Biochemist: The target is a DUF2783 domain-containing protein from Hyphomicrobiales.

Target sequence: MQTTIRNPVSPDQLTLLQQVFDETCAQHQIDKASPDGEALAIILVHSLQKGLGDREKLEALAQILAENR

Starting antibody Fv, numbered sequentially along VH and VL: VH: EVQLVQSGAEVKKPGESLKISCKGSGYSSNRLWIGWVRQMPGKGLEWMGIINLIVDFTRYSPSFQGQVTISADKSITTAYLQWSSLKASDTAMYYCARIRRGGLTTKPDLWGQGTLVTVSS VL: DIVMTQTPLSSPVTLGQPASISCRSSQSLLHSDGKNYLSWLQQRPGQPPRLLIYEASNRFSGVPDRFSGSGAGTDFTLKISRVEAEDVGVYYCMQGYSAPPTFGGGTKVEIK

Modelled complex:
């Protein structure tokens, strides 16, 4: 079941998410338009909406996801 | 060797609950995605849904949304498939599969042995 | 959902002869990264499925080279160059282009 209920994401959080996504894709040579890029973006958004808004934690999660894609 | 080991066969009555499992073993794996597949007797394969074990993110196929619950325990690399009230039409073989390359299911490269669920009066 | 249509439904084949299985998708499986997200699976009698081909034409590890995949967009083919007894089973195509993944209806390969 895909939930449609989620917490609002602030402009600062969106900026952070974009930076982490871009940096991770560049570091791991992930094409943002590929299925791997799409999956990374979806999970980072999901994690941010669940309250994982700390840069260090988002970066660590993104690295784990990219390394195990 | 890397394996997905599923829980054993089940014989149940309509209305009973059931939770079956799919455990990864033999690999210090960060394999993140597990999918569940149904095969009704004499029929083809149907994806039920997928789960990411790190973030407990699930996505169901539309015909299974609201019909089953997919969950995980990442500490033991285990995914679960659960019914709150079984129906006779739930009689089938259920497989789990590891999916490489993120949340898009392009490469189901490892399969569990299957769990036969029989639901009858 | 992307509909996957397989033909034939059954393919009886003489040992040592080729087999060809067709799969057609209701929309293109060519992703913007240039890859076609189409897999082929084999299910031998009484066994779980196993991966044969991914990304339309890439043979998975341990799969004999008599299996080959081809095609792009909406039309894909699995070929077995010389059918052996161990190749008996049901073959499924599967799209991994968009969630949820979907399977074709299957093609039964059997020895006549």
């Amino acid at each position: 079941m895909q939930t449609t209920i989620r917490n609002p994401v602030s402009p600062d959080q969106l900026t952070l998410l974009q930076q982490v996504f871009d940096e991770t894709c560049a570091q791991h040579q992930i094409d943002k338009a590929s299925p791997d890029g799409e999956a990374l973006a979806i999970i980072l958004v999901h994690s941010l909406q669940k309250g994982l808004g700390d840069r260090e934690k988002l970066e660590a999660l993104a690295q784990i996801l990219a390394e195990n894609r | 060797e890397v394996q997905l080991v599923q829980s054993g066969a089940e014989v149940k009555k309509p209305g009973e609950s059931l939770k079956i499992s799919c455990k990864g073993s033999g690999y210090s794996s960060n394999r993140l995605w597990i999918g569940w597949v149904r095969q009704m007797p004499g029929k083809g394969l149907e994806w039920m849904g997928i789960i990411n074990l790190i973030v407990d993110f699930t996505r169901y196929s539309p015909s299974f949304q609201g019909q089953v619950t997919i969950s995980a325990d990442k500490s033991i690399t285990t995914a679960y498939l659960q019914w709150s009230s079984l129906k006779a039409s739930d009689t089938a073989m259920y497989y789990c599969a590891r999916i490489r390359r993120g949340g898009l299911t392009t490469k189901p490269d490892l399969w569990g042995q299957g769990t036969l669920v029989t639901v009858s009066s | 959902d992307i509909v996957m249509t397989q033909t034939p439904l059954s393919s009886p084949v003489t040992l040592g002869q080729p087999a060809s299985i067709s799969c057609r998708s209701s929309q293109s499986l060519l992703h913007s990264d240039g890859k076609n997200y189409l897999s082929w699976l084999q299910q031998r009698p009484g066994q779980p499925p196993r991966l044969l081909i991914y990304e339309a034409s890439n043979r998975f590890s341990g799969v004999p080279d008599r299996f080959s995949g081809s095609g792009a967009g909406t039309d894909f083919t699995l070929k077995i160059s010389r059918v052996e007894a161990e190749d008996v089973g049901v073959y499924y195509c599967m799209q991994g282009y968009s969630a949820p993944p979907t399977f074709g209806g299957g093609t039964k390969v059997e020895i006549k």

Structural biologist: Every structure and binding outcome here is a prediction, with no measurement behind it.

Biochemist: What happens with VH Arg31→Ile + Ile54→Leu + Thr58→Val?

Structural biologist: Computed binding goes up, and this becomes the parent sequence. The starting antibody has no reliable placement, but now VH Leu54, in CDR-H2, nestles against target Leu61, Ile64 and Leu65. VH Ile31 and Val58 make no lasting contact. Leucine plausibly suits that hydrophobic helical patch, though the edits share the credit.

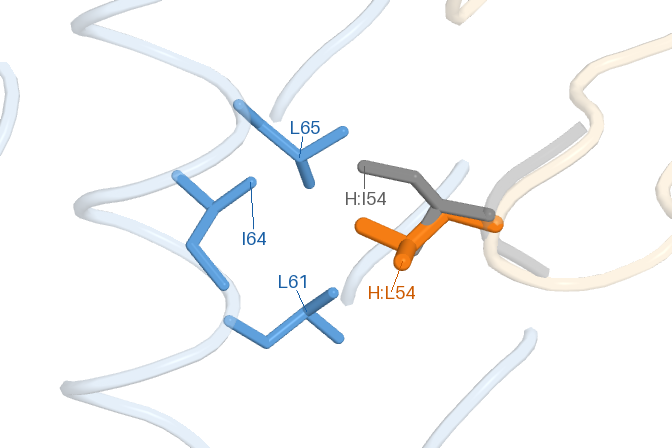
VH Ile54→Leu beside target Leu61, Ile64 and Leu65, with the old side chain gray, the new one orange and target residues blue. The close-ups each come from a single predicted structure, whose polar contacts are dashed; the discussion ignores those that don't recur across predictions.

Biochemist: How about VH Trp33→Met + Arg101→Lys?

Structural biologist: It ranks far worse, and the model cannot settle on a complex. In the parent, VH Trp33 in CDR-H1 meets target Ile43, while VH Arg101 in CDR-H3 forms a salt bridge with target Asp36. The edits keep hydrophobicity and charge, so the broad ring or the forked guanidinium group may matter.

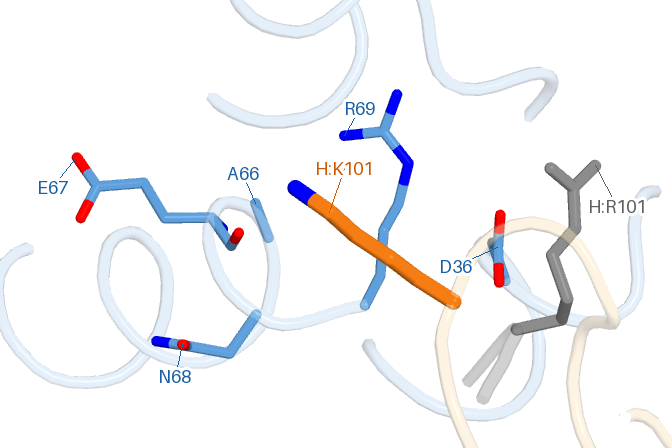
VH Arg101→Lys on the parent's pose, with target Asp36, Ala66, Glu67, Asn68 and Arg69.

Biochemist: And VH Leu32→Ile + Phe57→Ser?

Structural biologist: That design is much less likely to bind, by the model, and its placement is uncertain. VH Leu32 lies against target Leu65 and Asn68 in the parent, and VH Phe57 covers target Ile42, Ile43 and His46. Serine offers little nonpolar surface, and isoleucine branches nearer the backbone; either could spoil the fit.

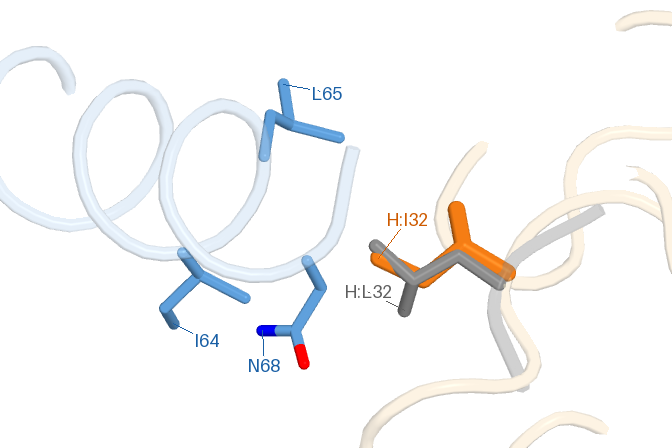
VH Leu32→Ile on the parent's pose, with target Ile64, Leu65 and Asn68.

Biochemist: What does VH Arg59→Phe + VL Tyr37→Ile do?

Structural biologist: It is predicted to impair binding severely, leaving no dependable pose. Beforehand, VH Arg59 only grazes target Ile42, while VL Tyr37, in CDR-L1, rests on target Pro35. Aromatic rings pair well with proline, so losing this one may hurt, although the VH edit could too.

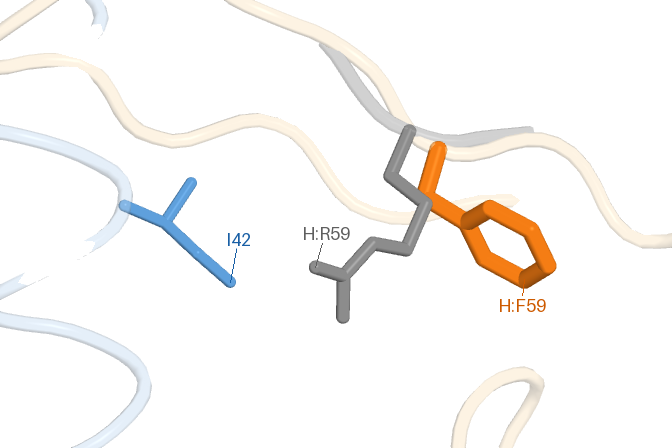
VH Arg59→Phe on the parent's pose, with target Ile42.

Biochemist: What about VH Gly103→Glu + VL Tyr37→Asp?

Structural biologist: Computed binding goes down sharply, with no clear docking. The parent's VH Gly103 skims target Ala39, and its VL Tyr37 meets target Pro35. Both edits bring negative charge toward a stretch containing target Asp36 and Glu38, so repulsion is a reasonable guess.

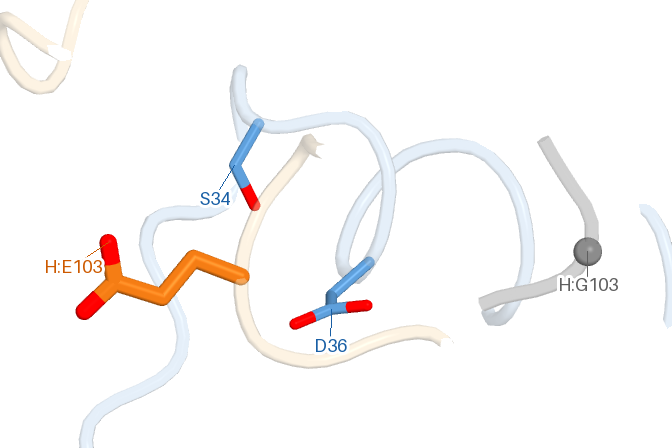
VH Gly103→Glu on the parent's pose, with target Ser34 and Asp36.

Biochemist: How does VH Phe57→Leu + Arg101→Tyr fare?

Structural biologist: The pair is computed to be highly unfavorable, and no trustworthy complex emerges. It removes both the ring over target Ile42, Ile43 and His46 and the positive charge paired with target Asp36. Their costs cannot be separated here.

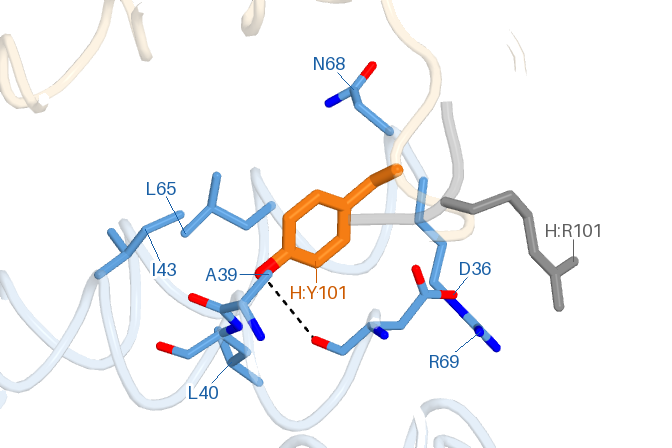
VH Arg101→Tyr with target Asp36, Ala39, Leu40, Ile43, Leu65, Asn68 and Arg69.

Biochemist: And VH Thr106→Gly + Lys107→Tyr?

Structural biologist: This ranks better and becomes the parent sequence. Neither CDR-H3 position touches the target consistently, before or after. Elsewhere, VH Leu104 gains contact with target Ile42, and VH Arg101 comes near the similarly charged target Arg69. The loop may rearrange, but the contacts don't establish a cause.

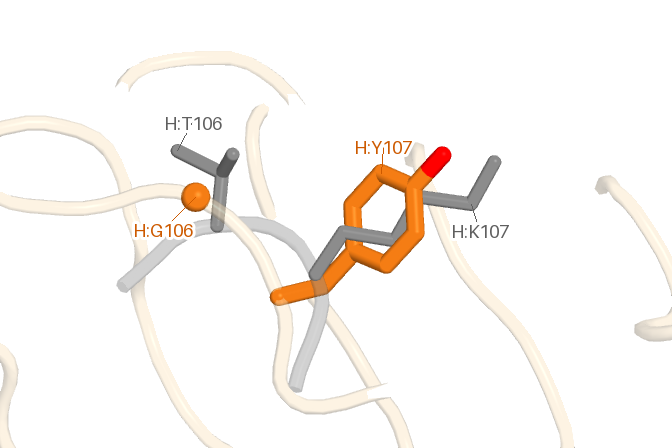
VH Thr106→Gly + Lys107→Tyr, with no target residue near enough to draw.

Biochemist: What comes of VH Phe57→Leu + VL Tyr37→Phe?

Structural biologist: It ranks worse, so the parent sequence stays. VH Leu57 keeps target His46 but loses Ile42 and Ile43, while VL Phe37 still meets target Pro35. VL His31 gains a hydrogen bond to target Glu38, and VL Ser32 one to the backbone of target Ala33, while VL Asp33 leaves target Asp31. The lost hydrophobic coverage may outweigh those new bonds.

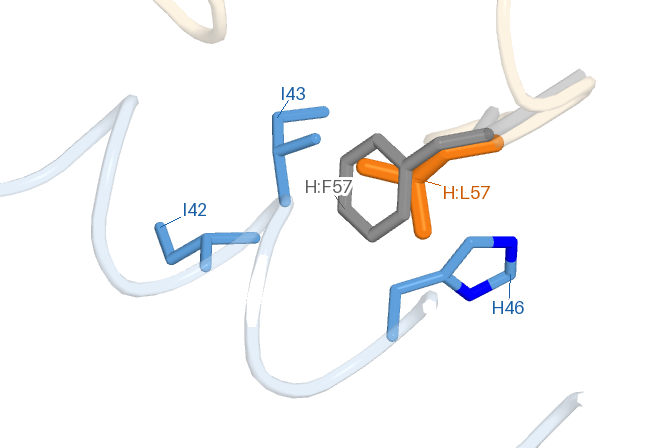
VH Phe57→Leu with target Ile42, Ile43 and His46.

Biochemist: How about VH Ser29→Phe + Leu53→Pro?

Structural biologist: These edits are predicted to improve binding, and both enter the parent sequence. VH Ser29 only brushes target Asn68 beforehand, and neither new residue holds a contact. Their neighbors shift, however: VH Ile31 takes over target Leu65 and Asn68 from VH Leu32, VH Trp33 gains target Ala39, and VH Leu54 loses target Ile64. That suggests a reshaping of CDR-H1 and CDR-H2.

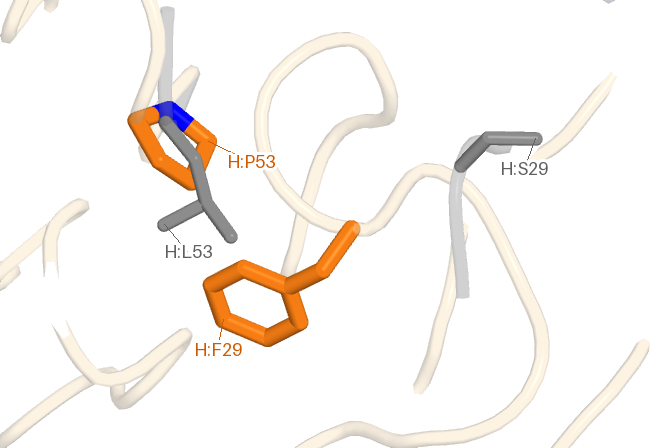
VH Ser29→Phe + Leu53→Pro, with the old binder overlaid on the new pose and no target residue near enough to draw.

Biochemist: What happens with VH Phe57→Tyr + Gly102→Ser?

Structural biologist: Computed binding falls steeply, and the pose becomes unreliable. In the parent, VH Phe57 lies against target Ile42 and His46, and VH Gly102 makes a backbone hydrogen bond to target Asp36. A hydroxyl may be awkward on that ring, or serine may disturb the loop's backbone.

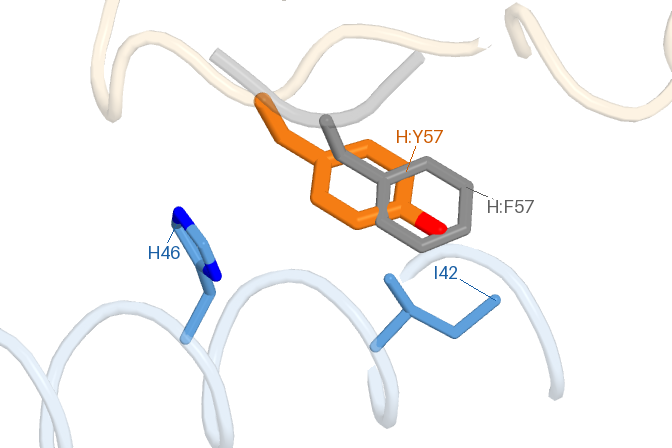
VH Phe57→Tyr with target Ile42 and His46.

Biochemist: And VH Gly102→Ser + Gly103→Leu?

Structural biologist: By the model, this variant is far less likely to bind, with no convincing placement. The first glycine bonds to target Asp36 and the second skims target Ala39. Side chains here could crowd the helix or prevent a turn that glycine allows.

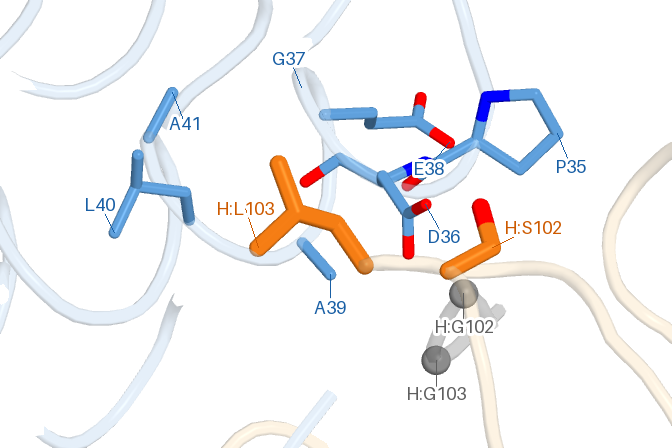
VH Gly102→Ser + Gly103→Leu on the parent's pose, with target Pro35 through Ala41.

Biochemist: What about VH Gly102→Ser + VL Ser32→Arg?

Structural biologist: It ranks much worse and cannot be placed reliably. The parent's VL Ser32 lightly contacts target Asp31 and Ala33, where arginine could be too bulky. Still, every pairing with VH Ser102 fares badly, which casts suspicion on disruption of the bond to target Asp36.

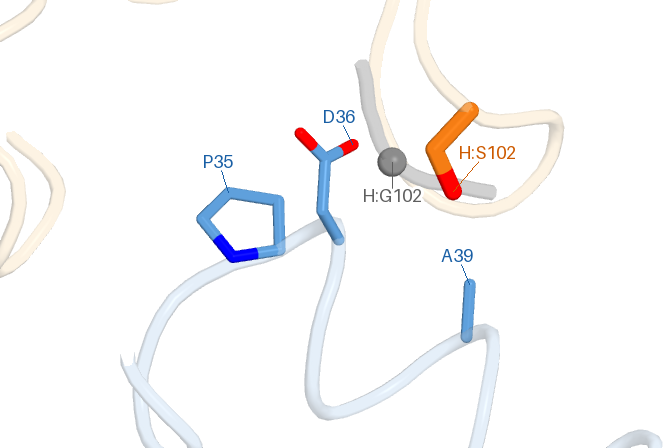
VH Gly102→Ser with target Pro35, Asp36 and Ala39.

Biochemist: How does VH Trp33→Arg + Arg100→His do?

Structural biologist: It is computed to be strongly unfavorable, leaving the complex undefined. VH Trp33 spans target Ala39, Ile42 and Ile43 in the parent, a nonpolar surface probably ill suited to a charge. VH Arg100 hydrogen-bonds to the backbone of target Asn68 and Arg69, which the shorter histidine may not reach.

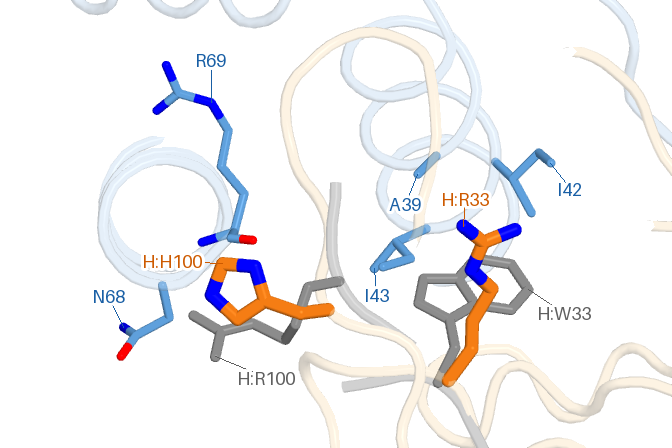
VH Trp33→Arg + Arg100→His on the parent's pose, with target Ala39, Ile42, Ile43, Asn68 and Arg69.

Biochemist: And VH Val55→Ile + Gly102→Val + Leu104→Tyr?

Structural biologist: Predicted binding drops a long way, and no pose is secure. Before the edits, VH Val55 fits against target Ile43, His46 and Ser47, VH Gly102 bonds to target Asp36, and VH Leu104 meets target Ile42. Each replacement is larger, so crowding is plausible at any of them.

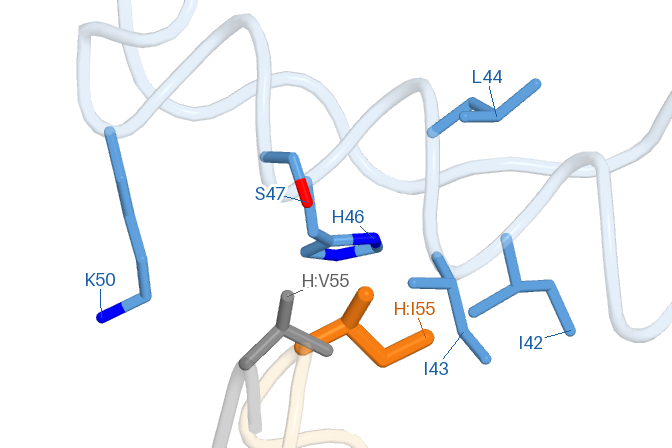
VH Val55→Ile on the parent's pose, with target Ile42, Ile43, Leu44, His46, Ser47 and Lys50.

Biochemist: What does VL Asp33→Ser + Tyr37→Trp do?

Structural biologist: It is predicted to impair binding greatly. VL Asp33 sits against target Asp31 and Ser34, whereas serine keeps only a glancing contact with the former. VL Trp37 still meets target Pro35. These modest changes don't fully explain so large a drop.

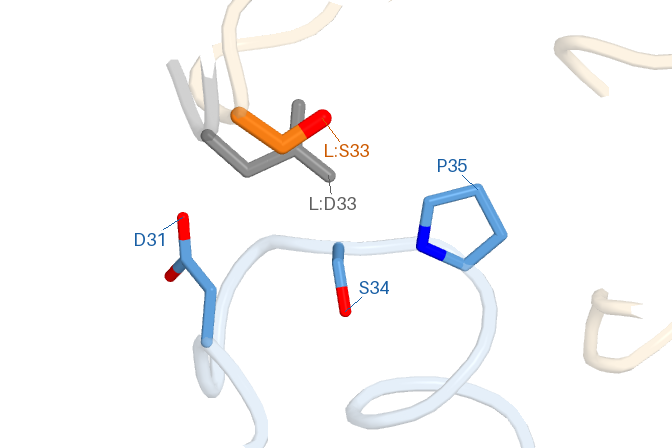
VL Asp33→Ser with target Asp31, Ser34 and Pro35.

Biochemist: How about VH Thr105→Arg + VL Tyr37→Phe?

Structural biologist: This ranks far worse, with no credible docking. In the parent, VH Thr105 grazes target Pro35 and VL Tyr37 rests on it. An earlier round keeps a pose with VL Phe37, which points toward the bulky arginine, though that parent differs and the lost hydroxyl may also count.

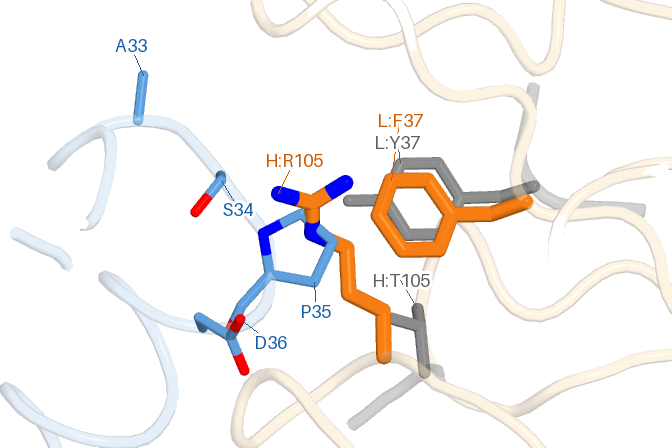
VH Thr105→Arg + VL Tyr37→Phe on the parent's pose, with target Ala33, Ser34, Pro35 and Asp36.

Biochemist: Which design ranks best overall?

Structural biologist: The one carrying VH Ser29→Phe + Arg31→Ile + Leu53→Pro + Ile54→Leu + Thr58→Val + Thr106→Gly + Lys107→Tyr, with VL unchanged. It ranks far better than the start and has a confidently predicted interface.

Its sequence: VH: EVQLVQSGAEVKKPGESLKISCKGSGYSFNILWIGWVRQMPGKGLEWMGIINPLVDFVRYSPSFQGQVTISADKSITTAYLQWSSLKASDTAMYYCARIRRGGLTGYPDLWGQGTLVTVSS VL: DIVMTQTPLSSPVTLGQPASISCRSSQSLLHSDGKNYLSWLQQRPGQPPRLLIYEASNRFSGVPDRFSGSGAGTDFTLKISRVEAEDVGVYYCMQGYSAPPTFGGGTKVEIK

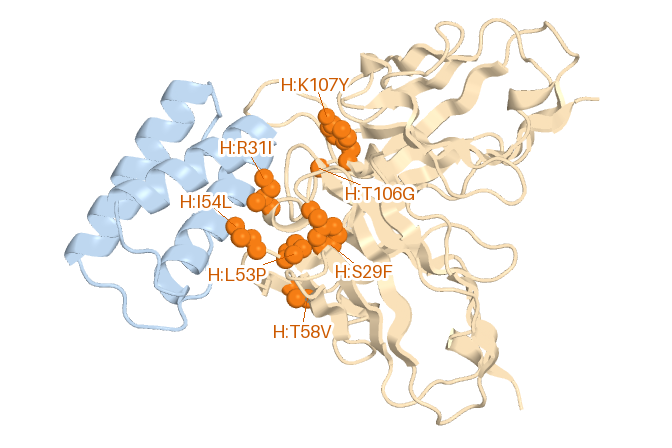
The whole final complex, with the target pale blue, the binder pale orange and side chains that differ from the start as orange spheres.

Biochemist: So what does this target want from a binder?

Structural biologist: The predictions favor hydrophobic coverage of its helices. That means aromatic VH Trp33 and Phe57, with aliphatic VH Val55 and Leu104, over the face bearing target Ala39, Ile42, Ile43 and His46. Aliphatic VH Ile31 and Leu54 extend the coverage to target Leu65 and Leu61.

In CDR-H3, they favor long arginines at VH 100 and 101 by the target's C-terminal end, and glycines at VH 102 and 103 near target Asp36 and Ala39. VL His31, Asp33 and Tyr37 hold the edge from target Asp31 to Pro35, with the tyrosine ring against the proline.

The predictions argue against adding bulk at those glycines, placing acids near target Asp36, or replacing the contacting aromatics, even conservatively, although these edits are never tested singly. The computed gains come from combinations that leave that core intact and mostly change the loop residues around it.